# Designing a minibinder against a YppE family protein

The target was a YppE family protein from Bacillaceae, possibly a single domain of it. The binder was a 64-residue miniprotein with two helices.

Target sequence: MTHEELNKLIELTKQLREFNDASRKQYTTYTIKEGFTADFYTDVKPFADRVFMTANPWKELAEQWVKEYRPKYVYTMQLSNAYDQLLETSVAAFQKDTKSKRFIDTIKSIDYLLDTVLIQIKQHNK

Starting binder: MSEEARERIEELKRGKLRLMGRFLLLVFKGPPKFSPETQEKVFELIEEAFEEAIEEVLEEDEEQ

In silico complex, binder last:
Amino acid sequence: MTHEELNKLIELTKQLREFNDASRKQYTTYTIKEGFTADFYTDVKPFADRVFMTANPWKELAEQWVKEYRPKYVYTMQLSNAYDQLLETSVAAFQKDTKSKRFIDTIKSIDYLLDTVLIQIKQHNK
Amino acid sequence: MSEEARERIEELKRGKLRLMGRFLLLVFKGPPKFSPETQEKVFELIEEAFEEAIEEVLEEDEEQ
């Protein structure tokens, strides 16, 4: 991978971390409160589309990085799982009937993987 | 509007968001299966179906 590709991977990983935090904040601050309603076209779809548009190039670069550098504790299955979980939580964050414990545990799992990617890039690619 | 009608409408709105969300996630998976036009039509059909269901709840409530 070029230095520019690695920098893009770092940037995209940080953006996904911010989206994951936004999903958590949407759910805990607004969605679970009595009387909350979301609009699919103005609230849900715009957010989920942004997550999708960021997660796609992230997955491509992250898979290339794992293939080339074989970092510790990061495997392609975990990247694929985090990709799916990011998309799922971006929608579930707006749904009142989302199970709280499962949602928060998923958010934590995503955070752990994204943080691990950032740590491993610093250790292997300085 | 009665408390019962409000609860039924709330349930319909939650169901609509769930269904739209499930379709959006399907659109994200794998190679494109639906044109942008077809995707928009599916969202519109879901919206129309739930609007009709909500209208029926309101009509039933007014008749009582």
């Amino acid at each position: 991978m070029t230095h520019e590709e690695l920098n893009k991977l770092i940037e995209l990983t940080k953006q996904l971390r911010e989206f994951n935090d936004a999903s958590r904040k949407q759910y805990t601050t607004y969605t679970i409160k009595e009387g909350f309603t979301a609009d699919f076209y103005t609230d849900v779809k715009p957010f989920a589309d942004r997550v999708f548009m960021t997660a796609n190039p992230w997955k491509e670069l992250a898979e290339q990085w794992v293939k080339e550098y074989r970092p510790k504790y990061v495997y392609t299955m975990q990247l694929s799982n985090a990709y799916d979980q990011l998309l799922e939580t971006s929608v579930a964050a707006f749904q009142k009937d989302t199970k709280s414990k499962r949602f928060i545990d998923t958010i934590k799992s995503i955070d752990y993987l994204l943080d691990t990617v950032l740590i491993q890039i610093k250790q292997h690619n300085k | 509007m009665s408390e019962e009608a409000r609860e039924r409408i709330e349930e319909l709105k939650r169901g609509k968001l769930r269904l739209m969300g499930r379709f959006l996630l399907l659109v994200f998976k794998g190679p494109p299966k639906f044109s942008p036009e077809t995707q928009e039509k599916v969202f519109e059909l879901i919206e129309e179906a739930f609007e009709e269901a909500i209208e029926e709840v309101l009509e039933e409530d007014e008749e009582q």

The site was a mostly helical surface of the target, combining hydrophobic residues (Phe40, Tyr41, Phe52, Leu87, Val91) with charged ones (Lys45, Asp49, Asp84, Glu88 and, in a loop, Asp97). All structures and effects on binding here were a model's estimates, not measurements. Every substitution was in the binder, and each candidate was built from and compared with the running best, initially the starting design.

## Valine in place of Leu24, phenylalanine in place of Leu25

Both leucines sat in the first helix, Leu24 against the target's Phe40 and Lys45, and Leu25 against its Leu87, Glu88 and Val91. The substitutions were predicted to destabilize the complex severely. No reliable pose emerged; valine may have been too short, or phenylalanine too bulky.

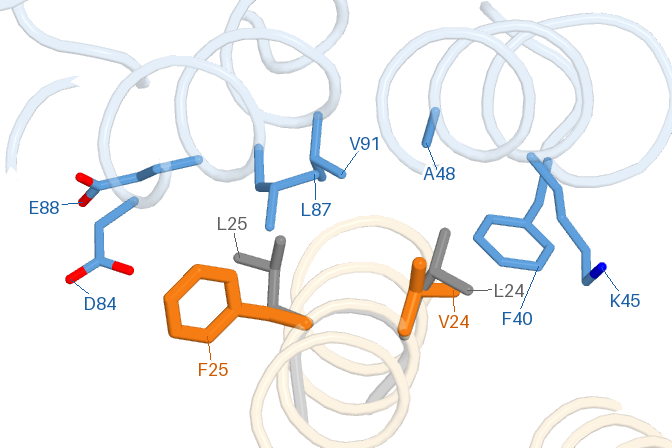
Val24 and Phe25 near the target's Phe40, Leu87 and Val91, with old side chains gray, new ones orange and target residues blue. Each close-up shows one of several predicted models, with close polar atoms joined by dashes; the text goes by what most predictions agree on, which may be fewer bonds.

## Arginine in place of Lys16, leucine in place of Met20, arginine in place of Phe28, aspartate in place of Glu47

Met20 touched the target's Phe40, and Phe28 its Ala48, Phe52 and Leu87. Lys16 and the second helix's Glu47 had no lasting partners. This candidate was predicted to bind better and became the running best.

Arg28 formed a salt bridge with the target's Asp49 and lay against Phe52, though near the like charge of Lys45. Asp47 hydrogen-bonded to the target's Tyr41, which Arg16 grazed, and Leu20 retained Phe40. The binder's Lys29 also paired with the target's Glu88. The added polar contacts plausibly helped, but no substitution could be credited alone.

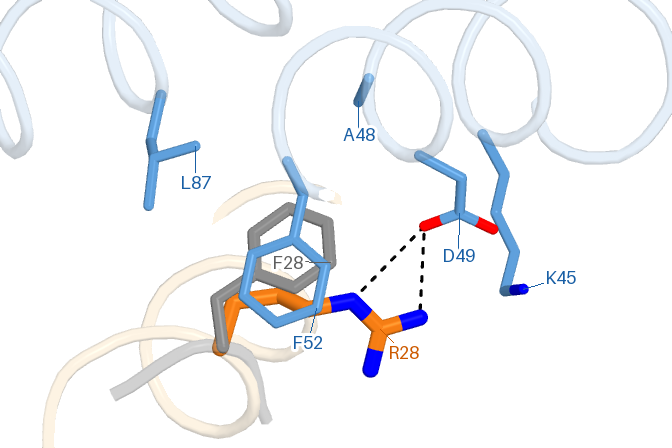
Arginine in place of Phe28, near the target's Lys45, Asp49 and Phe52.

## Lysine in place of Arg18, tryptophan in place of Phe43

Arg18 had a salt bridge to the target's Asp97, while Phe43, in the second helix, rested on its Phe40, Tyr41 and Lys45. The modelled interaction barely changed, and the running best stayed. Lysine kept the bridge and tryptophan all three partners, suggesting that similar chemistry sufficed.

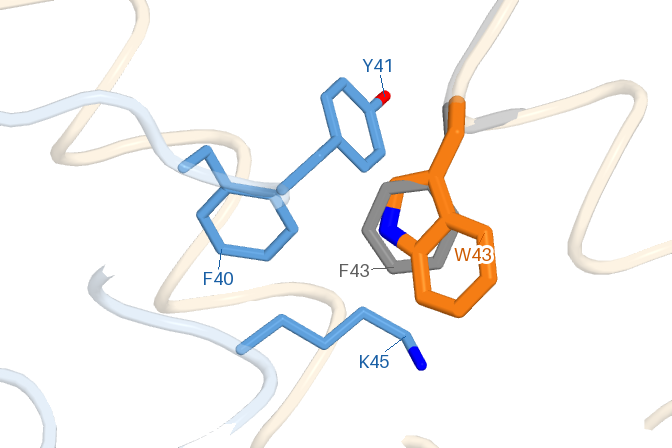
Tryptophan in place of Phe43, by the target's Phe40, Tyr41 and Lys45.

## Lysine in place of Arg18, histidine in place of Leu20, tyrosine in place of Leu25 and Arg28

The arginines paired with the target's Asp97 and Asp49, and the leucines covered its Phe40, Leu87 and Val91. The candidate scored far below the running best. Although Tyr28 hydrogen-bonded to the target's Asp49, Tyr25 missed Val91, and the binder's Lys29 traded Glu88 for Asp84. Poorer hydrophobic fit at 25, or polar histidine against Phe40, may have outweighed the new bonds.

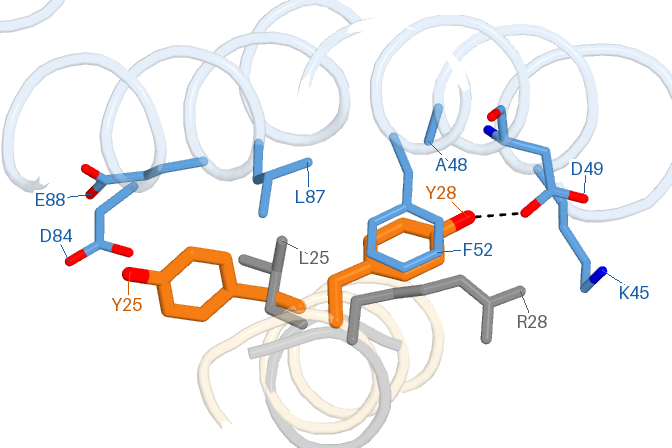
Tyr25 and Tyr28 near the target's Asp49, Phe52, Leu87 and Glu88.

## Isoleucine in place of Leu20, histidine in place of Leu25, tryptophan in place of Lys29, tyrosine in place of Asp47

The leucines supplied hydrophobic packing, Lys29 reached from the loop to the target's Asp84 and Glu88, and Asp47 bonded to its Tyr41. Predicted binding was much worse. The model could not place the binder confidently, leaving the cause unresolved.

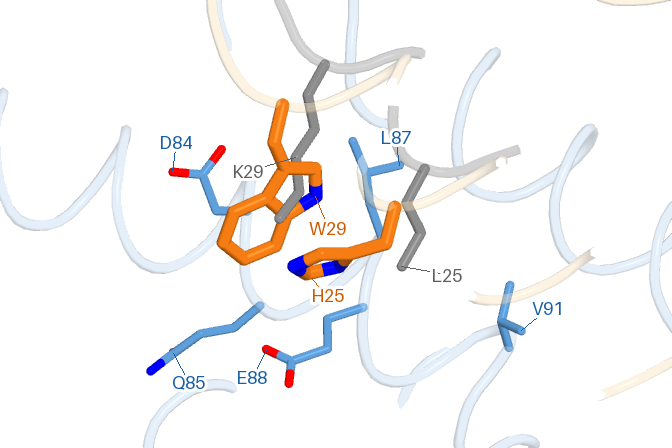
His25 and Trp29 near the target's Asp84, Leu87 and Glu88.

## Lysine in place of Arg18, glutamine in place of Leu20, proline in place of Arg28, alanine in place of Glu62

Arg18, Leu20 and Arg28 engaged the target's Asp97, Phe40 and Asp49 respectively; Glu62 had no partner. The modelled interaction got far weaker. Lys18 and Gln20 kept those partners, but Pro28 held nothing, and the binder's Lys29 lost its contacts too. Proline, lacking a backbone NH, may have distorted the helix end.

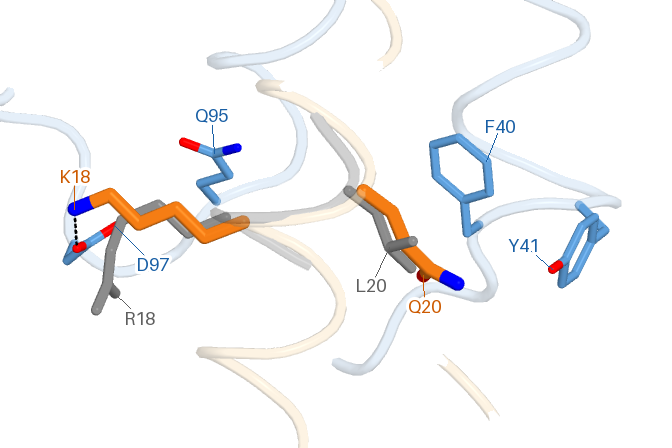
Lys18 and Gln20 with the target's Asp97 and Phe40.

## Phenylalanine in place of Arg28, arginine in place of Lys29

Arg28 met the target's Asp49 and Phe52, and Lys29 its Asp84 and Glu88. This candidate scored level with the running best and was not kept. Phe28 recovered the target's Ala48 and Leu87, while Arg29 bridged both Asp84 and Glu88. Together these apparently offset the lost Asp49 pairing.

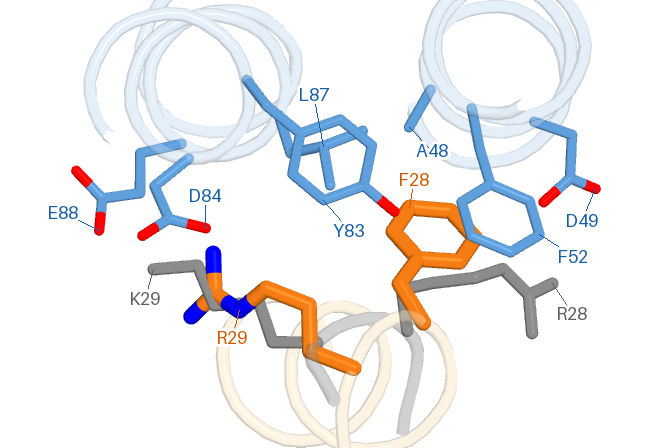
Phe28 and Arg29 near the target's Phe52, Asp84 and Glu88.

## Aspartate in place of Arg14, leucine in place of Arg18, lysine in place of Leu25, tyrosine in place of Lys29

Arg14 brushed the target's Lys96, Arg18 and Lys29 paired with its Asp97 and Glu88, and Leu25 lay on Leu87 and Val91. A large destabilization was predicted. Both old salt bridges vanished, although the binder's Asp14 and Arg22 made new ones to Lys96 and Asp97. Lys25 lost the target's Leu87, and a charge on that hydrophobic patch was probably costly.

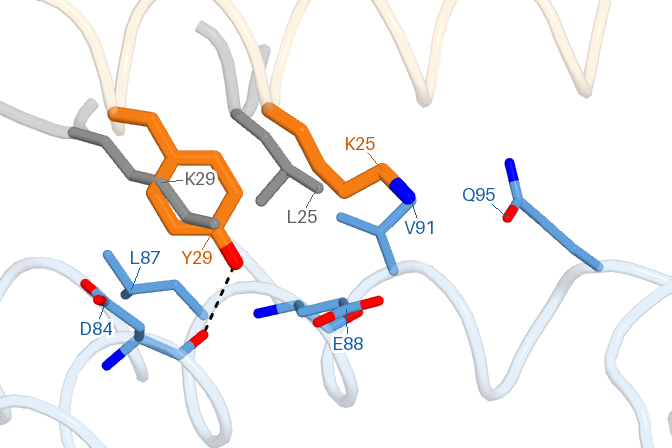
Lys25 and Tyr29 near the target's Asp84, Leu87, Glu88 and Val91.

## Tyrosine in place of Arg16, glutamine in place of Arg18, isoleucine in place of Leu20, tryptophan in place of Phe43

Arg16, Leu20 and Phe43 bordered the target's Phe40 and Tyr41, and Arg18 bridged to its Asp97. The candidate was predicted to bind far worse. No dependable pose was found. Since Trp43 had been tolerated earlier, suspicion fell on the other substitutions.

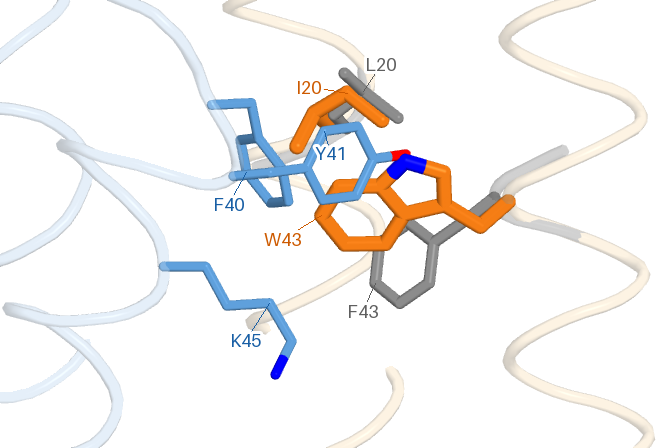
Ile20 and Trp43, laid onto the earlier design's pose, by the target's Phe40 and Tyr41.

## Methionine in place of Arg18, tryptophan in place of Leu20, glutamine in place of Arg28, methionine in place of Phe43

The arginines bridged to the target's Asp97 and Asp49, while Leu20 and Phe43 shared its Phe40. The result scored far below the running best, and its placement was uncertain. Removing two salt bridges while reshaping the packing on Phe40 may have been too much.

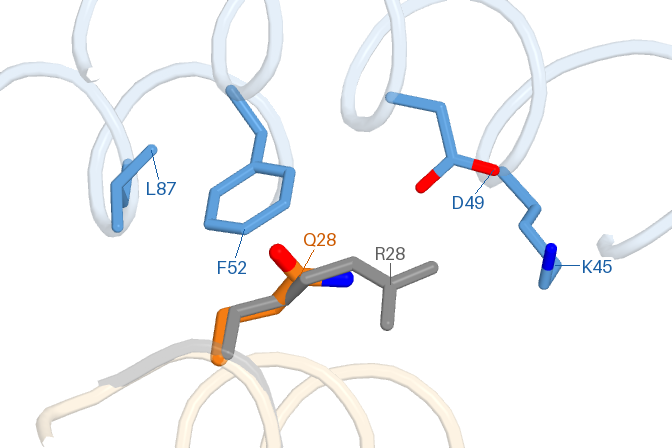
Glutamine in place of Arg28, laid onto the earlier design's pose, near the target's Asp49 and Phe52.

## Arginine in place of Leu17, serine in place of Gly21, tyrosine in place of Leu25 and Phe43

Leu17 touched the target's Phe40, Gly21 skimmed its Phe40, Val91 and Gln95, Leu25 covered Leu87 and Val91, and Phe43 reached Tyr41. The modelled interaction weakened. Arg17 bonded to the target's Ala38 backbone and Ser21 met Val91, but Tyr25 lost Val91, Tyr43 lost Tyr41, and the binder's Lys29 left Glu88. These losses presumably dominated.

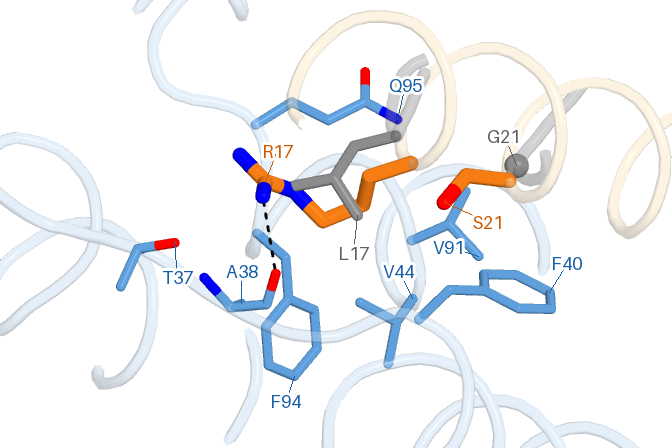
Arg17 and Ser21 near the target's Ala38, Phe40 and Val91.

## Isoleucine in place of Leu20, glutamate in place of Asp47

Leu20 rested on the target's Phe40, and Asp47 bonded to its Tyr41. The pair was predicted to destabilize the complex. Ile20 retained Phe40, but Glu47 ceded Tyr41 to the binder's Glu40 and approached the target's Asp39. Charge repulsion, or isoleucine's poorer fit in a helix, could explain the decline.

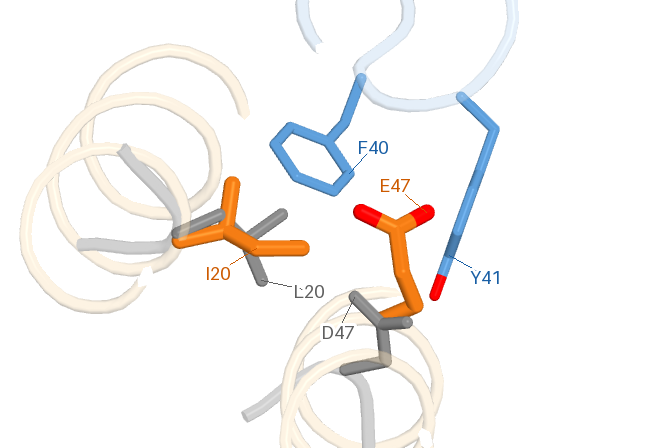
Ile20 and Glu47 by the target's Phe40 and Tyr41.

## Proline in place of Arg28, alanine in place of Phe43

Arg28 contacted the target's Asp49 and Phe52, and Phe43 its Phe40, Tyr41 and Lys45. Predicted binding fell steeply. There was no trustworthy pose, perhaps because both helices had lost a large anchoring side chain.

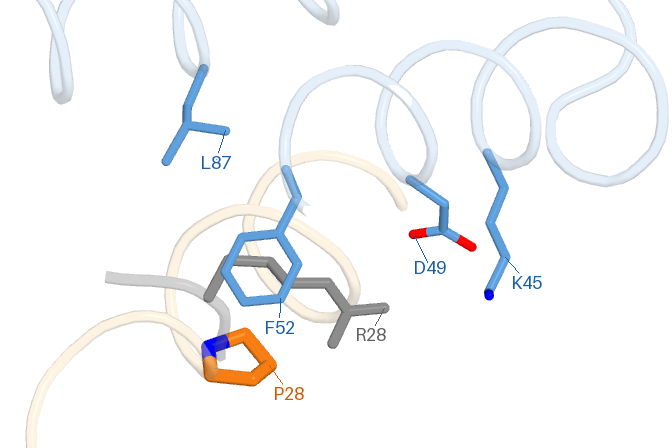
Proline in place of Arg28, near the target's Asp49 and Phe52.

## Glycine in place of Lys29, histidine in place of Phe43

Lys29 lay against the target's Asp84 and Glu88, and Phe43 against its Phe40, Tyr41 and Lys45. The candidate scored below the running best. Gly29 held no contact and His43 kept only Tyr41, so reduced packing was the likely cause.

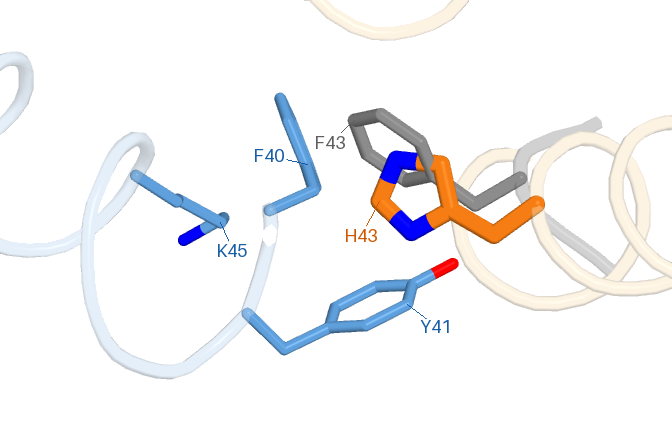
Histidine in place of Phe43, near the target's Phe40 and Tyr41.

## Isoleucine in place of Leu17, tyrosine in place of Arg18, valine in place of Phe43, tryptophan in place of Asp47

Leu17 and Phe43 touched the target's Phe40, Arg18 paired with its Asp97, and Asp47 bonded to Tyr41. This combination was predicted to bind worse. Ile17 shifted to the target's Ala38, Tyr18 only grazed Asp97, Val43 lost Lys45, and Trp47 met Tyr41 without a hydrogen bond. Giving up both polar links probably contributed.

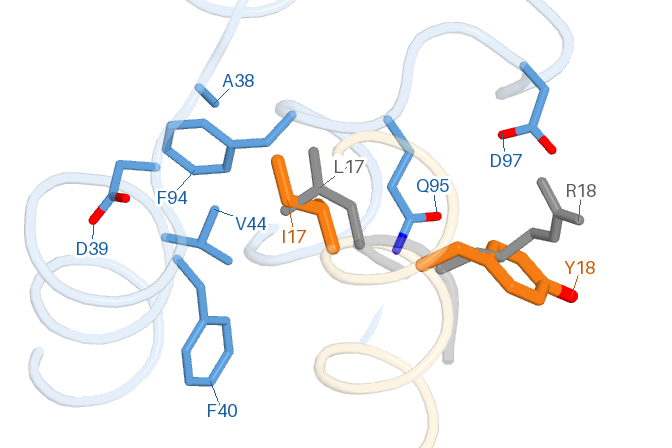
Ile17 and Tyr18 near the target's Ala38, Phe40 and Asp97.

## Tryptophan in place of Leu24, isoleucine in place of Lys29

Leu24 touched the target's Phe40 and Lys45, while Lys29 lay on its Asp84 and bridged to Glu88. These substitutions were predicted to stabilize the complex and were kept.

Trp24 spanned the target's Phe40, Ala48, Phe52, Leu87 and Val91 and hydrogen-bonded to Asp49. Ile29 still touched Asp84 and Glu88, without the salt bridge. The binder's Arg28 moved clear of the target's Lys45 and gained a backbone hydrogen bond with Tyr83. The large indole probably filled hydrophobic space that leucine could not reach, though it was never tested alone.

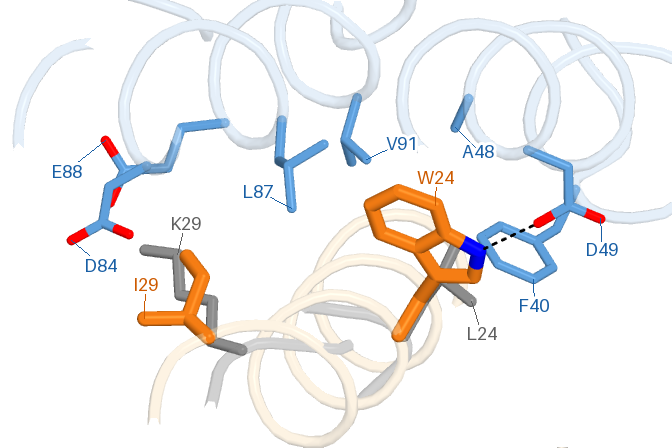
Trp24 and Ile29 near the target's Phe40, Asp49, Asp84 and Leu87.

## The final design

The last candidate was the overall best, with a confidently modelled interface and better predicted binding than the start. It carried forward Arg16, Leu20, Trp24, Arg28, Ile29 and Asp47.

Final binder: MSEEARERIEELKRGRLRLLGRFWLLVRIGPPKFSPETQEKVFELIDEAFEEAIEEVLEEDEEQ

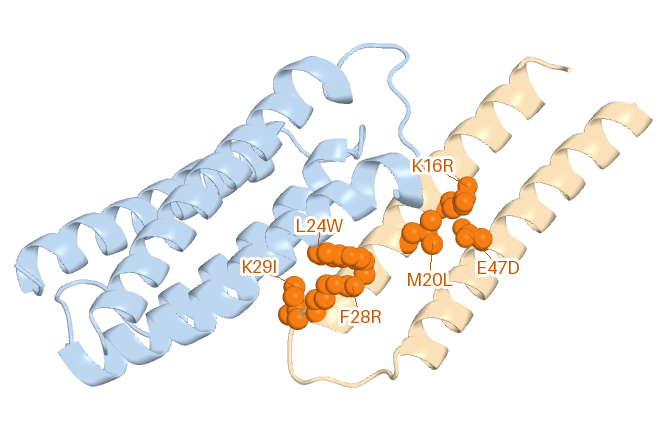
The final complex, with the target pale blue, the binder pale orange and side chains that differ from the start as orange spheres.

## What the target wanted

The predictions favored a hydrophobic center, with binder Trp24 reaching across the target's Phe40, Phe52, Leu87 and Val91, and Leu25 beside it. Binder leucines at 17 and 20 and a large aromatic at 43, phenylalanine or tryptophan, covered the area around the target's Phe40 and Tyr41.

At the rim, they favored arginine or lysine at binder position 18 for the target's Asp97, and aspartate at 47 for its Tyr41. Position 28 accepted arginine or, alongside Arg29, phenylalanine. Position 29 appeared to need a side chain reaching the target's Asp84 and Glu88, though not necessarily a charged one.

The choices to avoid were aromatic or charged replacements for Leu25, polar, branched or bulky replacements for Leu20, proline at 28, small residues at 43 and loss of the positive charge at 18. Each appeared only alongside other substitutions, so these remained inferences from predicted trends.